The target is an AraC effector-binding domain-containing protein from Bacillaceae.

Target sequence: MKTRFETIEEFWVTGYKYVGSTAEIPQIWDKLNATLTTENISVETFYGVCVDFDREGKLHYIAGIQDLAEGSDREKVKIEAGRYIVATVEGGIPGIKPTFQALHERSDIQFRFSPNFEKYIYPVGATEDVIEVWMPIE

Starting binder sequence: GKKMTKEELQKLIEKMKEIIKNAKSVEELKEKAIPVLKKVSEAKDPEISQEFVKAMVEAVEELSKIKNPQFKRTVLNLLAEFLYF

The two are predicted to dock like this:
């Protein structure tokens, strides 16, 4: 598994909030992509942020970008400043879960328990996307 | 994958509740919780995962009054990482 360390300043992700199971997440990404097309916004980097769980056990998740304007149907979440371990996901979206699990098996790092996120990178001219999981560390 | 029975799910819920209640540190909580979360994840069933998470949210809400905030955050982060991708 390919990993690296990054130190970042805080930033904000704005996008659309999904509440439910991960089986329905592709639909909120369709909404985001349609918005970007309609507003003629070109970005290579997208973020998926696990915000919280509600009392019904449903995940609250935001699919967004850094530079989307706030709006009445849009949500904003802060990505905390600090150190992160970053892992490149193998096998596309199904690879995200085993990647998070493998990171927890590392004995050489101390996790800081604040929100983690996925980073999706679609470079111009690339034939494939890159998925990274970002976990805060001490 | 193999279907998890309601009885098996309830046993995992009870085991996780005991871990949350009795762990003396975030490190102990994590070490003991991960095997339970892997078993729930192996069901590959969003409804099983949601039922487990609902029970965990209830458990951490009840215990948050007597445990430091790091326990709740730790449990919620592990739930997302193991069950919802």
């Amino acid at each position: 598994m390919k990993t690296r360390f990054e130190t970042i300043e805080e930033f904000w992700v704005t996008g659309y909030k999904y509440v439910g199971s991960t089986a329905e997440i592709p639909q909120i990404w369709d909404k985001l992509n349609a918005t970007l097309t309609t507003e003629n916004i070109s970005v290579e980097t997208f973020y998926g942020v696990c915000v919280d769980f509600d009392r019904e056990g449903k995940l609250h998740y935001i699919a967004g970008i850094q530079d989307l304007a706030e709006g009445s149907d849009r949500e904003k979440v802060k990505i905390e400043a600090g150190r992160y371990i970053v892992a490149t996901v193998e096998g596309g979206i199904p690879g995200i879960k085993p990647t998070f699990q493998a990171l927890h098996e590392r004995s050489d790092i101390q996790f800081r328990f604040s929100p983690n996120f996925e980073k999706y990178i679609y470079p111009v001219g690339a034939t494939e996307d890159v998925i990274e999981v970002w976990m805060p560390i001490e | 994958g193999k279907k998890m029975t309601k009885e098996e799910l309830q046993k995992l819920i009870e085991k996780m509740k005991e871990i949350i209640k009795n762990a003396k540190s975030v490190e102990e909580l994590k070490e003991k919780a991960i095997p339970v979360l892997k078993k729930v994840s192996e069901a590959k069933d969003p409804e099983i995962s949601q039922e487990f998470v609902k029970a965990m949210v209830e458990a951490v809400e009840e215990l948050s009054k007597i445990k430091n905030p790091q326990f709740k955050r730790t449990v919620l982060n592990l739930l997302a990482e193991f069950l919802y991708f």

All structures and binding effects described here are computational predictions, and none has been measured experimentally.

## Variant 1: E61K/E81Y/L83A

In the starting binder, E61 forms a salt bridge with target R55, and L83 makes no lasting contact. E81 lies against target F100, H104 and N116, hydrogen bonding to the last two.

Predicted binding is far weaker, and the starting design remains the template. The model cannot place the variant with confidence. A lysine facing arginine and a bulky ring in a snug polar site are both plausible causes.

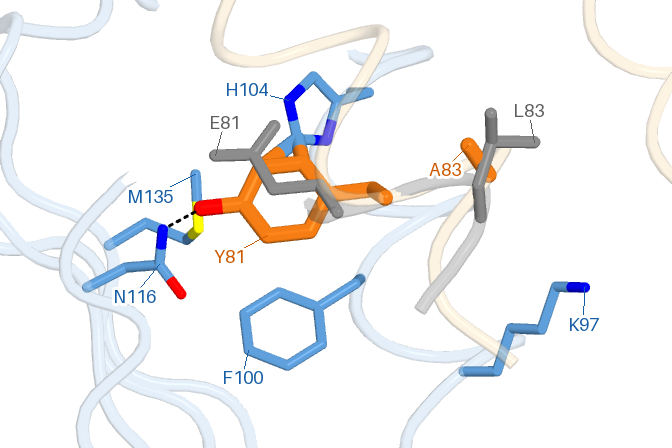
E81Y and L83A near target F100, H104 and N116, with old side chains gray, new ones orange and target residues blue. Each close-up shows one of several predicted models, with close polar atoms joined by dashes; a bond that most other predictions lack is treated as absent in the text.

## Variant 2: Q70E/L76F

Both residues sit in binder helix 4, where Q70 grazes target F113 and L76 just reaches target D52 and F53.

By the model, this variant is more likely to bind, and it becomes the template. E70 now rests on target F113, and F76 on target D52 and F53, while binder V57 also gains contact with target F53. Fuller coverage of the two aromatic rings may explain the gain, though neither substitution is tested alone.

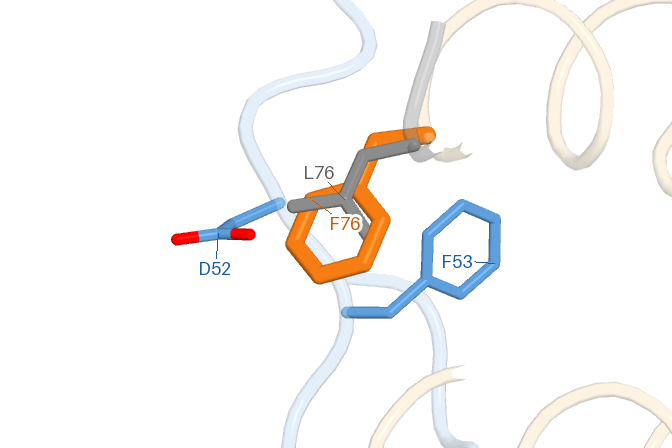
L76F beside target D52 and F53.

## Variant 3: V57N/E81F

V57, in binder helix 3, touches target F53, D54 and R55. Binder E81 hydrogen bonds to target H104 and N116.

The pair makes predicted binding much weaker and is dropped. No reliable complex emerges. Phenylalanine cannot make the hydrogen bonds of E81, and asparagine is a less hydrophobic neighbor for target F53, so either could be responsible.

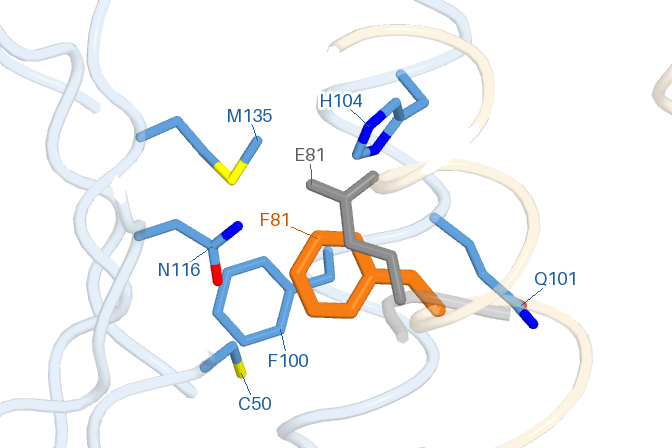
E81F among target F100, H104 and N116.

## Variant 4: S41K/K54A/E70W

Binder S41, in helix 2, hydrogen bonds to target K97. Binder K54 lies against target E56, and E70 against target F113.

This variant is far less likely to bind, by the model, and the template stays. Its position on the target is uncertain. Charge may contribute, since one lysine arrives near target K97 and another is removed from beside target E56.

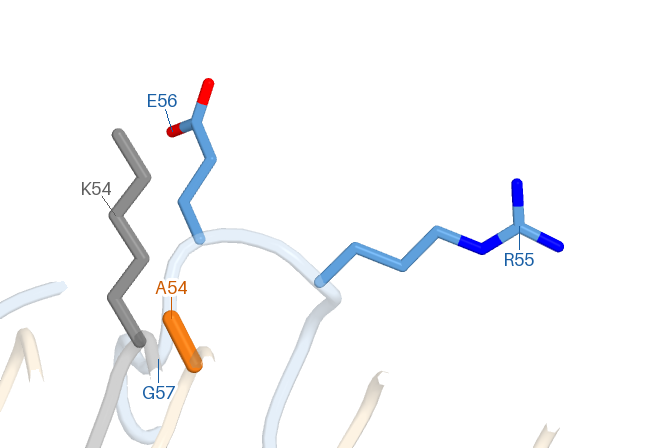
K54A near target R55, E56 and G57.

## Variant 5: N77T/E81Y

These substitutions lie a turn apart in binder helix 4. N77 hydrogen bonds to the backbone of target S114, and E81 to target H104 and N116.

Predicted binding is again far weaker, with no dependable model of the complex, and both are discarded. Every aromatic tried at binder position 81 has fared this way. That suggests too little room for a ring, although other substitutions always accompany it.

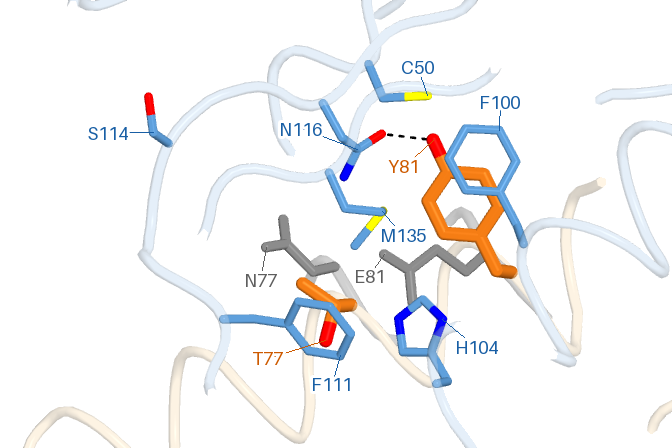
E81Y and N77T near target H104, S114 and N116.

## Variant 6: K30R/E81N/F85H

Binder K30 and E81 both hydrogen bond to target H104. The binder's last residue, F85, occupies a pocket lined by target C50, Y61, I96, K97, F100 and E118.

Predicted binding is about the same, so the template is kept. R30 reaches target F111, N81 retains the bond to target H104, and H85 trades some hydrophobic contact for a bond to target E118. Binder N77 loses its backbone partner. Gains and losses may cancel.

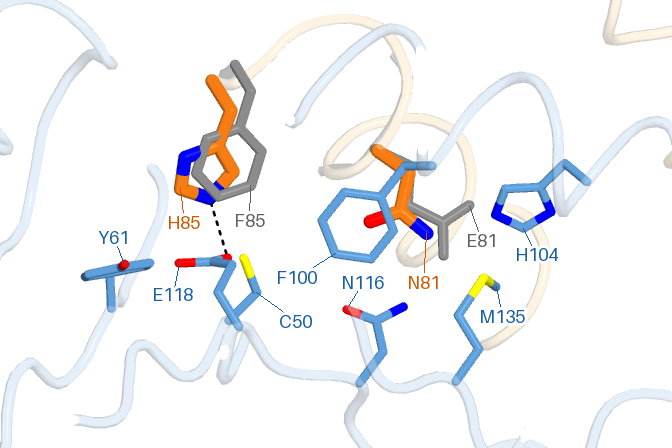
F85H and E81N with target Y61, F100, H104 and E118.

## Variant 7: Q50D/F82P

Binder Q50, in helix 3, touches target G57 and hydrogen bonds to the backbone of target E56. Binder F82 rests on target Q101 and H104.

The model makes this variant much less likely to bind, and it is set aside without a trustworthy bound structure. Proline probably disturbs the end of binder helix 4, while aspartate puts a negative charge near target E56.

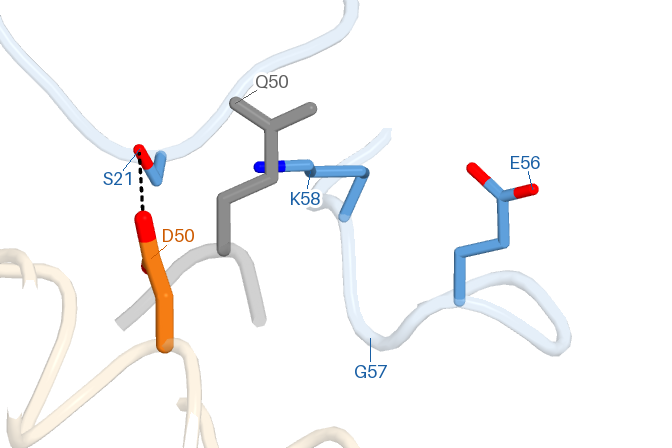
Q50D near target E56, G57 and K58.

## Variant 8: Q50K/F82L

The same binder positions change: Q50 at the target's E56–G57 loop, and F82 over target Q101 and H104.

Predicted binding is far weaker, leaving the template unchanged. L82 still touches both partners, but K50 finds no stable contact. Binder K54 and V57 also lose target E56 and F53, respectively. Helix 3 may have loosened, though the smaller side chain at 82 could matter too.

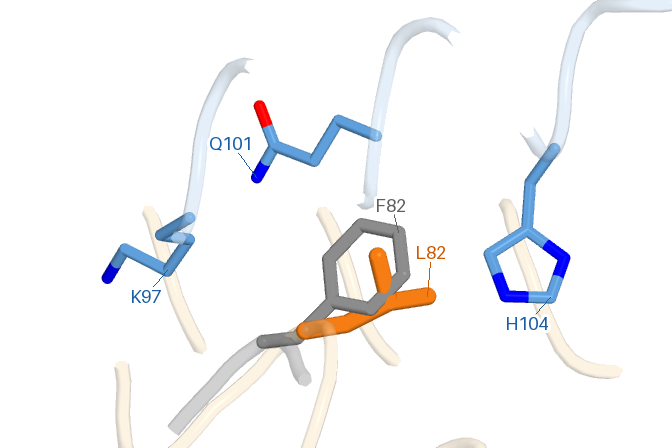
F82L beside target K97, Q101 and H104.

## Variant 9: V53E/R73I

Binder V53 sits against target F53 and G57. Binder R73, in helix 4, lies along target F113 and S114.

By the model, binding is far less likely, and neither substitution is kept. The complex is too uncertain to read contacts from. One possible cost is burying a charged glutamate against an aromatic ring.

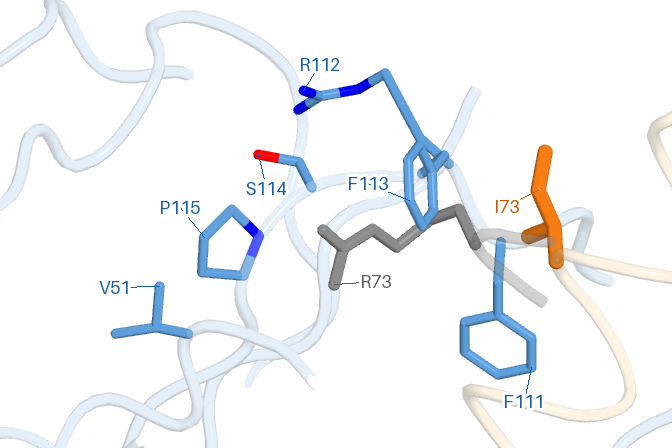
R73I near target F113, S114 and P115.

## Variant 10: E27K/E81N/Y84F

Binder E27 has no persistent partner in the template, while E81 bonds to target H104 and N116. Y84, in the binder's terminal loop, touches target T22, I25 and L59.

Predicted binding is stronger, and all three enter the template. K27 makes no steady contact either. N81 keeps both hydrogen bonds, and F84 settles against target Y18, S21, T22 and L59. A neutral amide and a ring without a hydroxyl may be easier to bury, but their contributions cannot be separated.

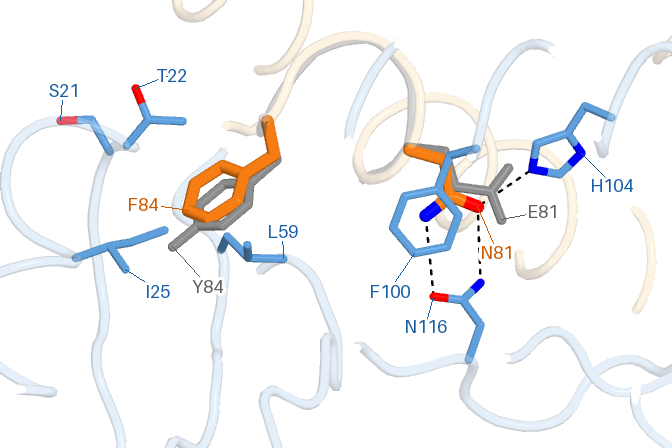
Y84F and E81N with target T22, L59, H104 and N116.

## Variant 11: V53L/F84Y

Binder V53 contacts target F53 and G57, and F84 contacts target Y18, S21, T22 and L59.

This variant is less likely to bind, by the model, and is not adopted. L53 keeps the same partners. Y84 loses target Y18 but hydrogen bonds to the backbone of target G20 and S21. Those bonds may not repay the cost of stripping water from the hydroxyl, or leucine may fit less well than valine.

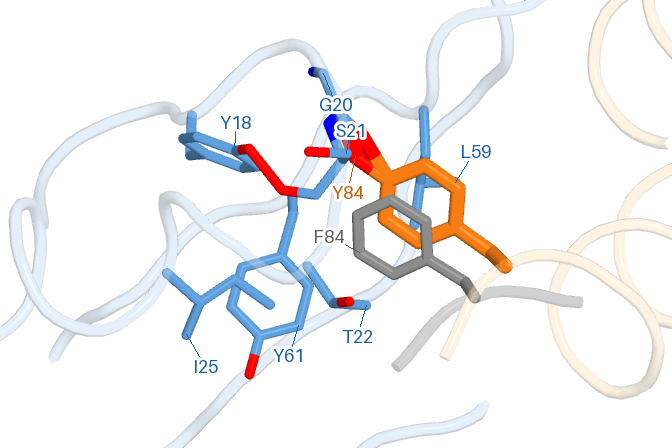
F84Y near target Y18, G20, S21 and L59.

## Variant 12: F84I/F85H

Both terminal rings of the binder change. F84 lies by target Y18, S21, T22 and L59, and F85 by target Y61, I96 and E118.

The result is weaker predicted binding, so the template stands. I84 touches only target T22 and F53, while H85 stays in the pocket and bonds to target E118. Since H85 appeared in variant 6 without a net loss, the missing ring at 84 is the likelier cause.

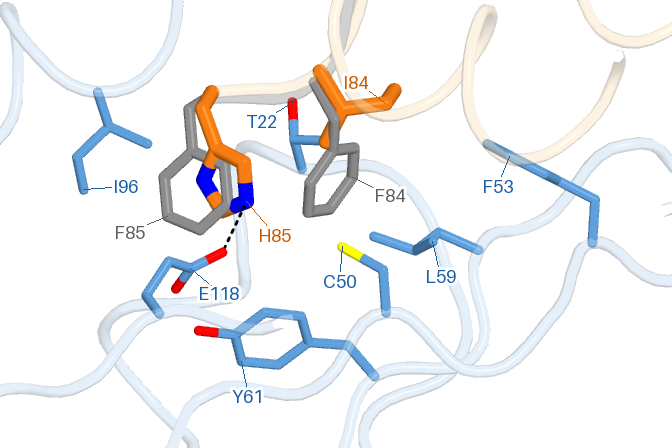
F85H and F84I with target T22, F53, Y61 and E118.

## Variant 13: K30R

K30, in binder helix 2, hydrogen bonds to target H104.

This single substitution makes predicted binding stronger and is carried forward. R30 bonds to both the side chain and the backbone of target H104, and also touches target F111. Its broad guanidinium group probably helps by offering more hydrogen bond donors and more packing surface. Variant 6 showed no net gain with R30, but had a different template and two other substitutions.

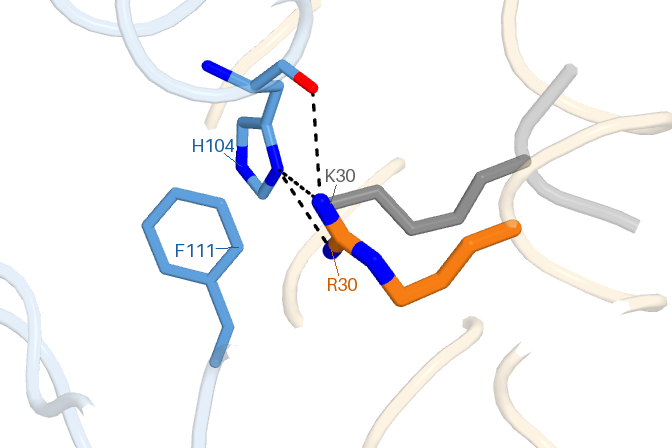
K30R beside target H104 and F111.

## Variant 14: V26A/V53T

Binder V26, in helix 2, has no consistent contact in this template. Binder V53 lies on target F53 and G57.

The model rates the variant more likely to bind, and it becomes the template. A26 touches target F113, T53 keeps valine's partners, and binder S41 bonds to target K97. Alanine may let helix 2 sit closer, while threonine preserves valine's branched shape. Which matters more is unresolved.

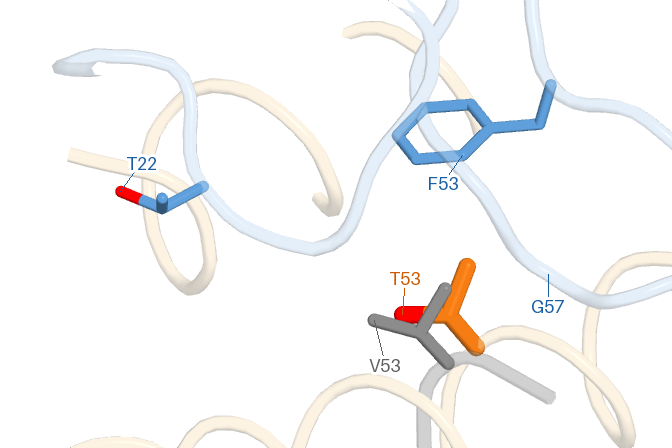
V53T near target T22, F53 and G57.

## Variant 15: R30V/L79V/F85M

Binder R30 covers target H104 and F111, and L79 touches target F53. Binder F85 fills its pocket and bonds to target K97 through its backbone.

Predicted binding is much weaker, and the variant is dropped. V30 hardly reaches target H104. V79 still meets target F53, and M85 stays in the pocket without the bond to target K97. Losing arginine's reach is a likely contributor, given variant 13.

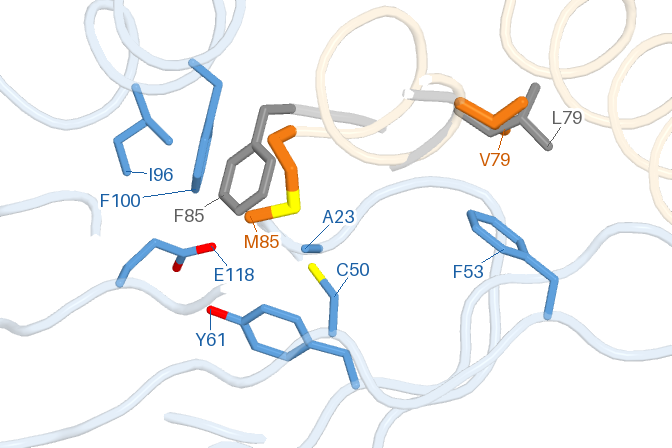
F85M and L79V with target F53, Y61, I96 and F100.

## Variant 16: I66V/N77D/F85H

Binder I66 has no regular target contact, and N77 bonds to the backbone of target S114. Binder F85 touches target C50, I96, K97, F100 and E118.

There is little change in predicted binding, and the template is retained. V66 remains uninvolved, D77 bonds to target N116 instead, and H85 bonds to target E118 while touching target Y61, I96 and F100. The replacement hydrogen bonds may offset what is lost.

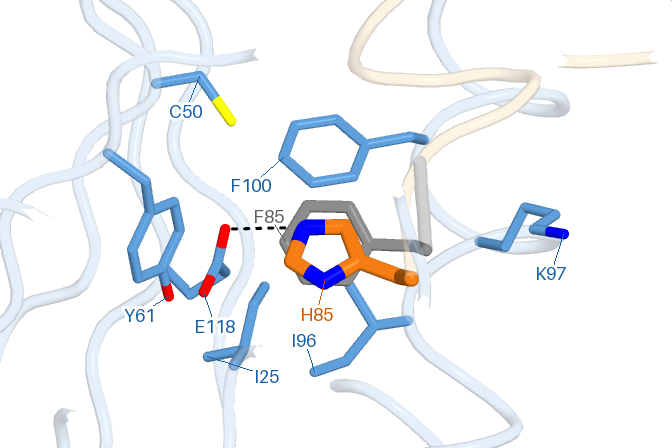
F85H among target Y61, I96, F100 and E118.

## Variant 17: P46V/L78Y

P46, in binder helix 3, only brushes target S21. L78, in helix 4, rests on target H104.

Binding becomes far less likely, by the model, and both are rejected. V46 remains peripheral, and Y78 still touches target H104. Binder R30 stops packing on that histidine and bonds to the nearby target backbone. Tyrosine may crowd the site, but the contacts do not clearly explain so large a loss.

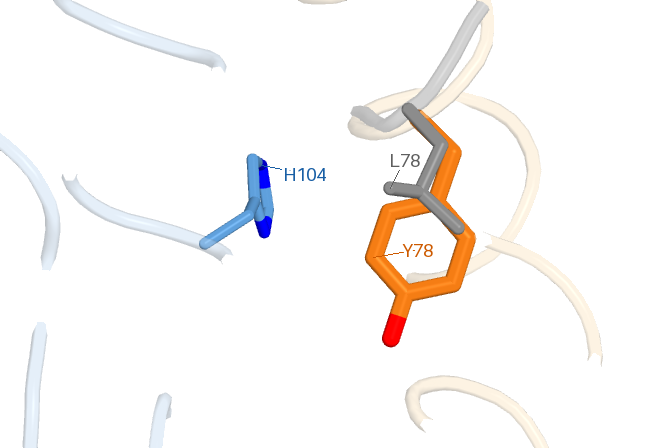
L78Y beside target H104.

## Variant 18: T53S/E70I

Binder T53 touches target F53 and G57, and binder E70 touches target F113.

Predicted binding is weaker, so the template stays. Both new residues keep the same partners, though binder R73 loses target P115. Serine lacks threonine's methyl group and may pack less well, but isoleucine could equally be responsible.

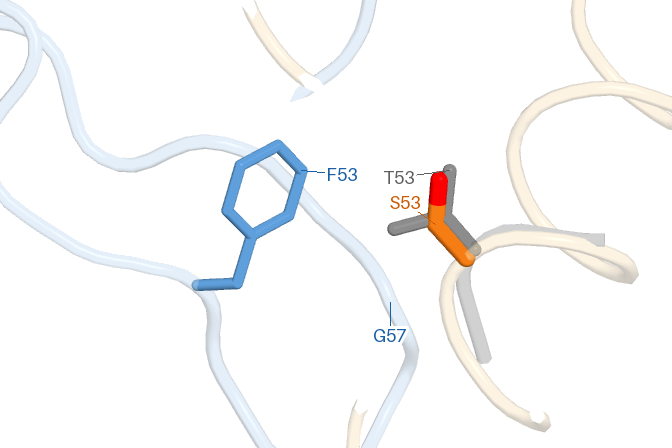
T53S beside target F53 and G57.

## Variant 19: R73L

Binder R73 bonds to the backbone of target V51 and lies along target F113, S114 and P115.

By the model, the variant is about as likely to bind, and it is not adopted. L73 keeps only target F113, and binder N77 loses its bond to target S114. The lost contacts apparently add little, which also points toward V53E in variant 9, although isoleucine need not behave like leucine.

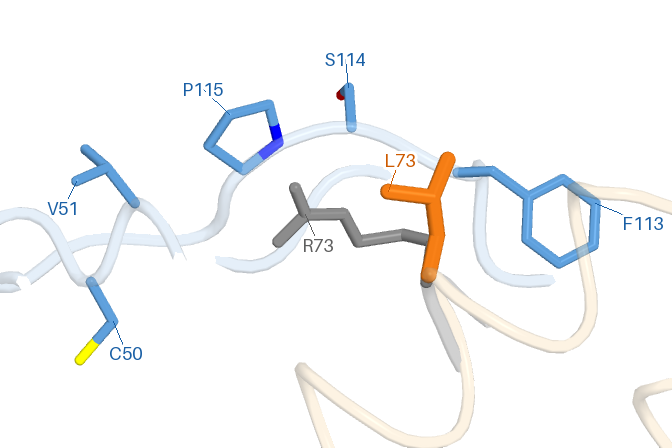
R73L near target V51, F113, S114 and P115.

## The final design

The best design is variant 14, which carries V26A/E27K/K30R/V53T/Q70E/L76F/E81N/Y84F. Its predicted binding is far stronger than that of the starting binder, and its interface is modelled with confidence.

Final binder sequence: GKKMTKEELQKLIEKMKEIIKNAKSAKELREKAIPVLKKVSEAKDPEISQEFTKAMVEAVEELSKIKNPEFKRTVFNLLANFLFF

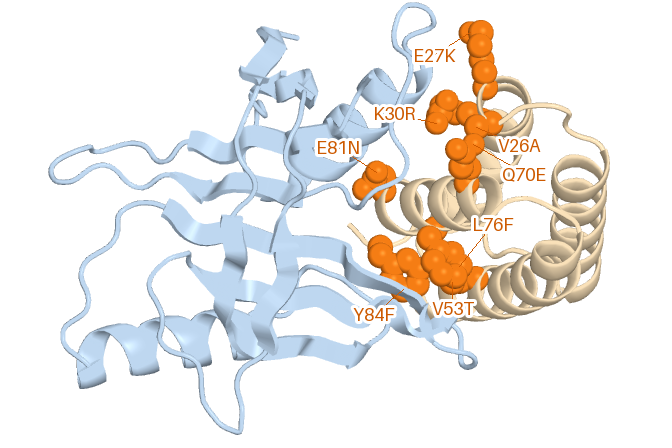
The final complex, with the target pale blue, the binder pale orange and side chains that differ from the start shown as orange spheres.

## What the target wants

Around target H104, the predictions favor arginine at binder position 30, the only gain traced to a single substitution. They also favor a compact hydrogen-bonding residue at 81, such as asparagine, reaching target H104 and N116, with L78 and F82 packed alongside.

For target F53, they favor a mostly hydrophobic cover from binder V57, F76, L79 and A80, plus a small branched residue at 53. The binder's tail does best with phenylalanine at 84, against target S21 and L59, and a ring at 85 in the pocket by target I96 and F100, where histidine can be tolerated. Target F113 is met by binder A26, E70 and R73, and position 73 also accepts leucine. At the edges, the best design keeps binder Q50 and K54 by target E56, S41 by target K97, and K38 by target E105.

The predictions argue against aromatics at binder position 81, charge at 50 or 53, and replacing L78, F82 or F84. These cautions come from combined substitutions, so each is less certain than the preference for R30.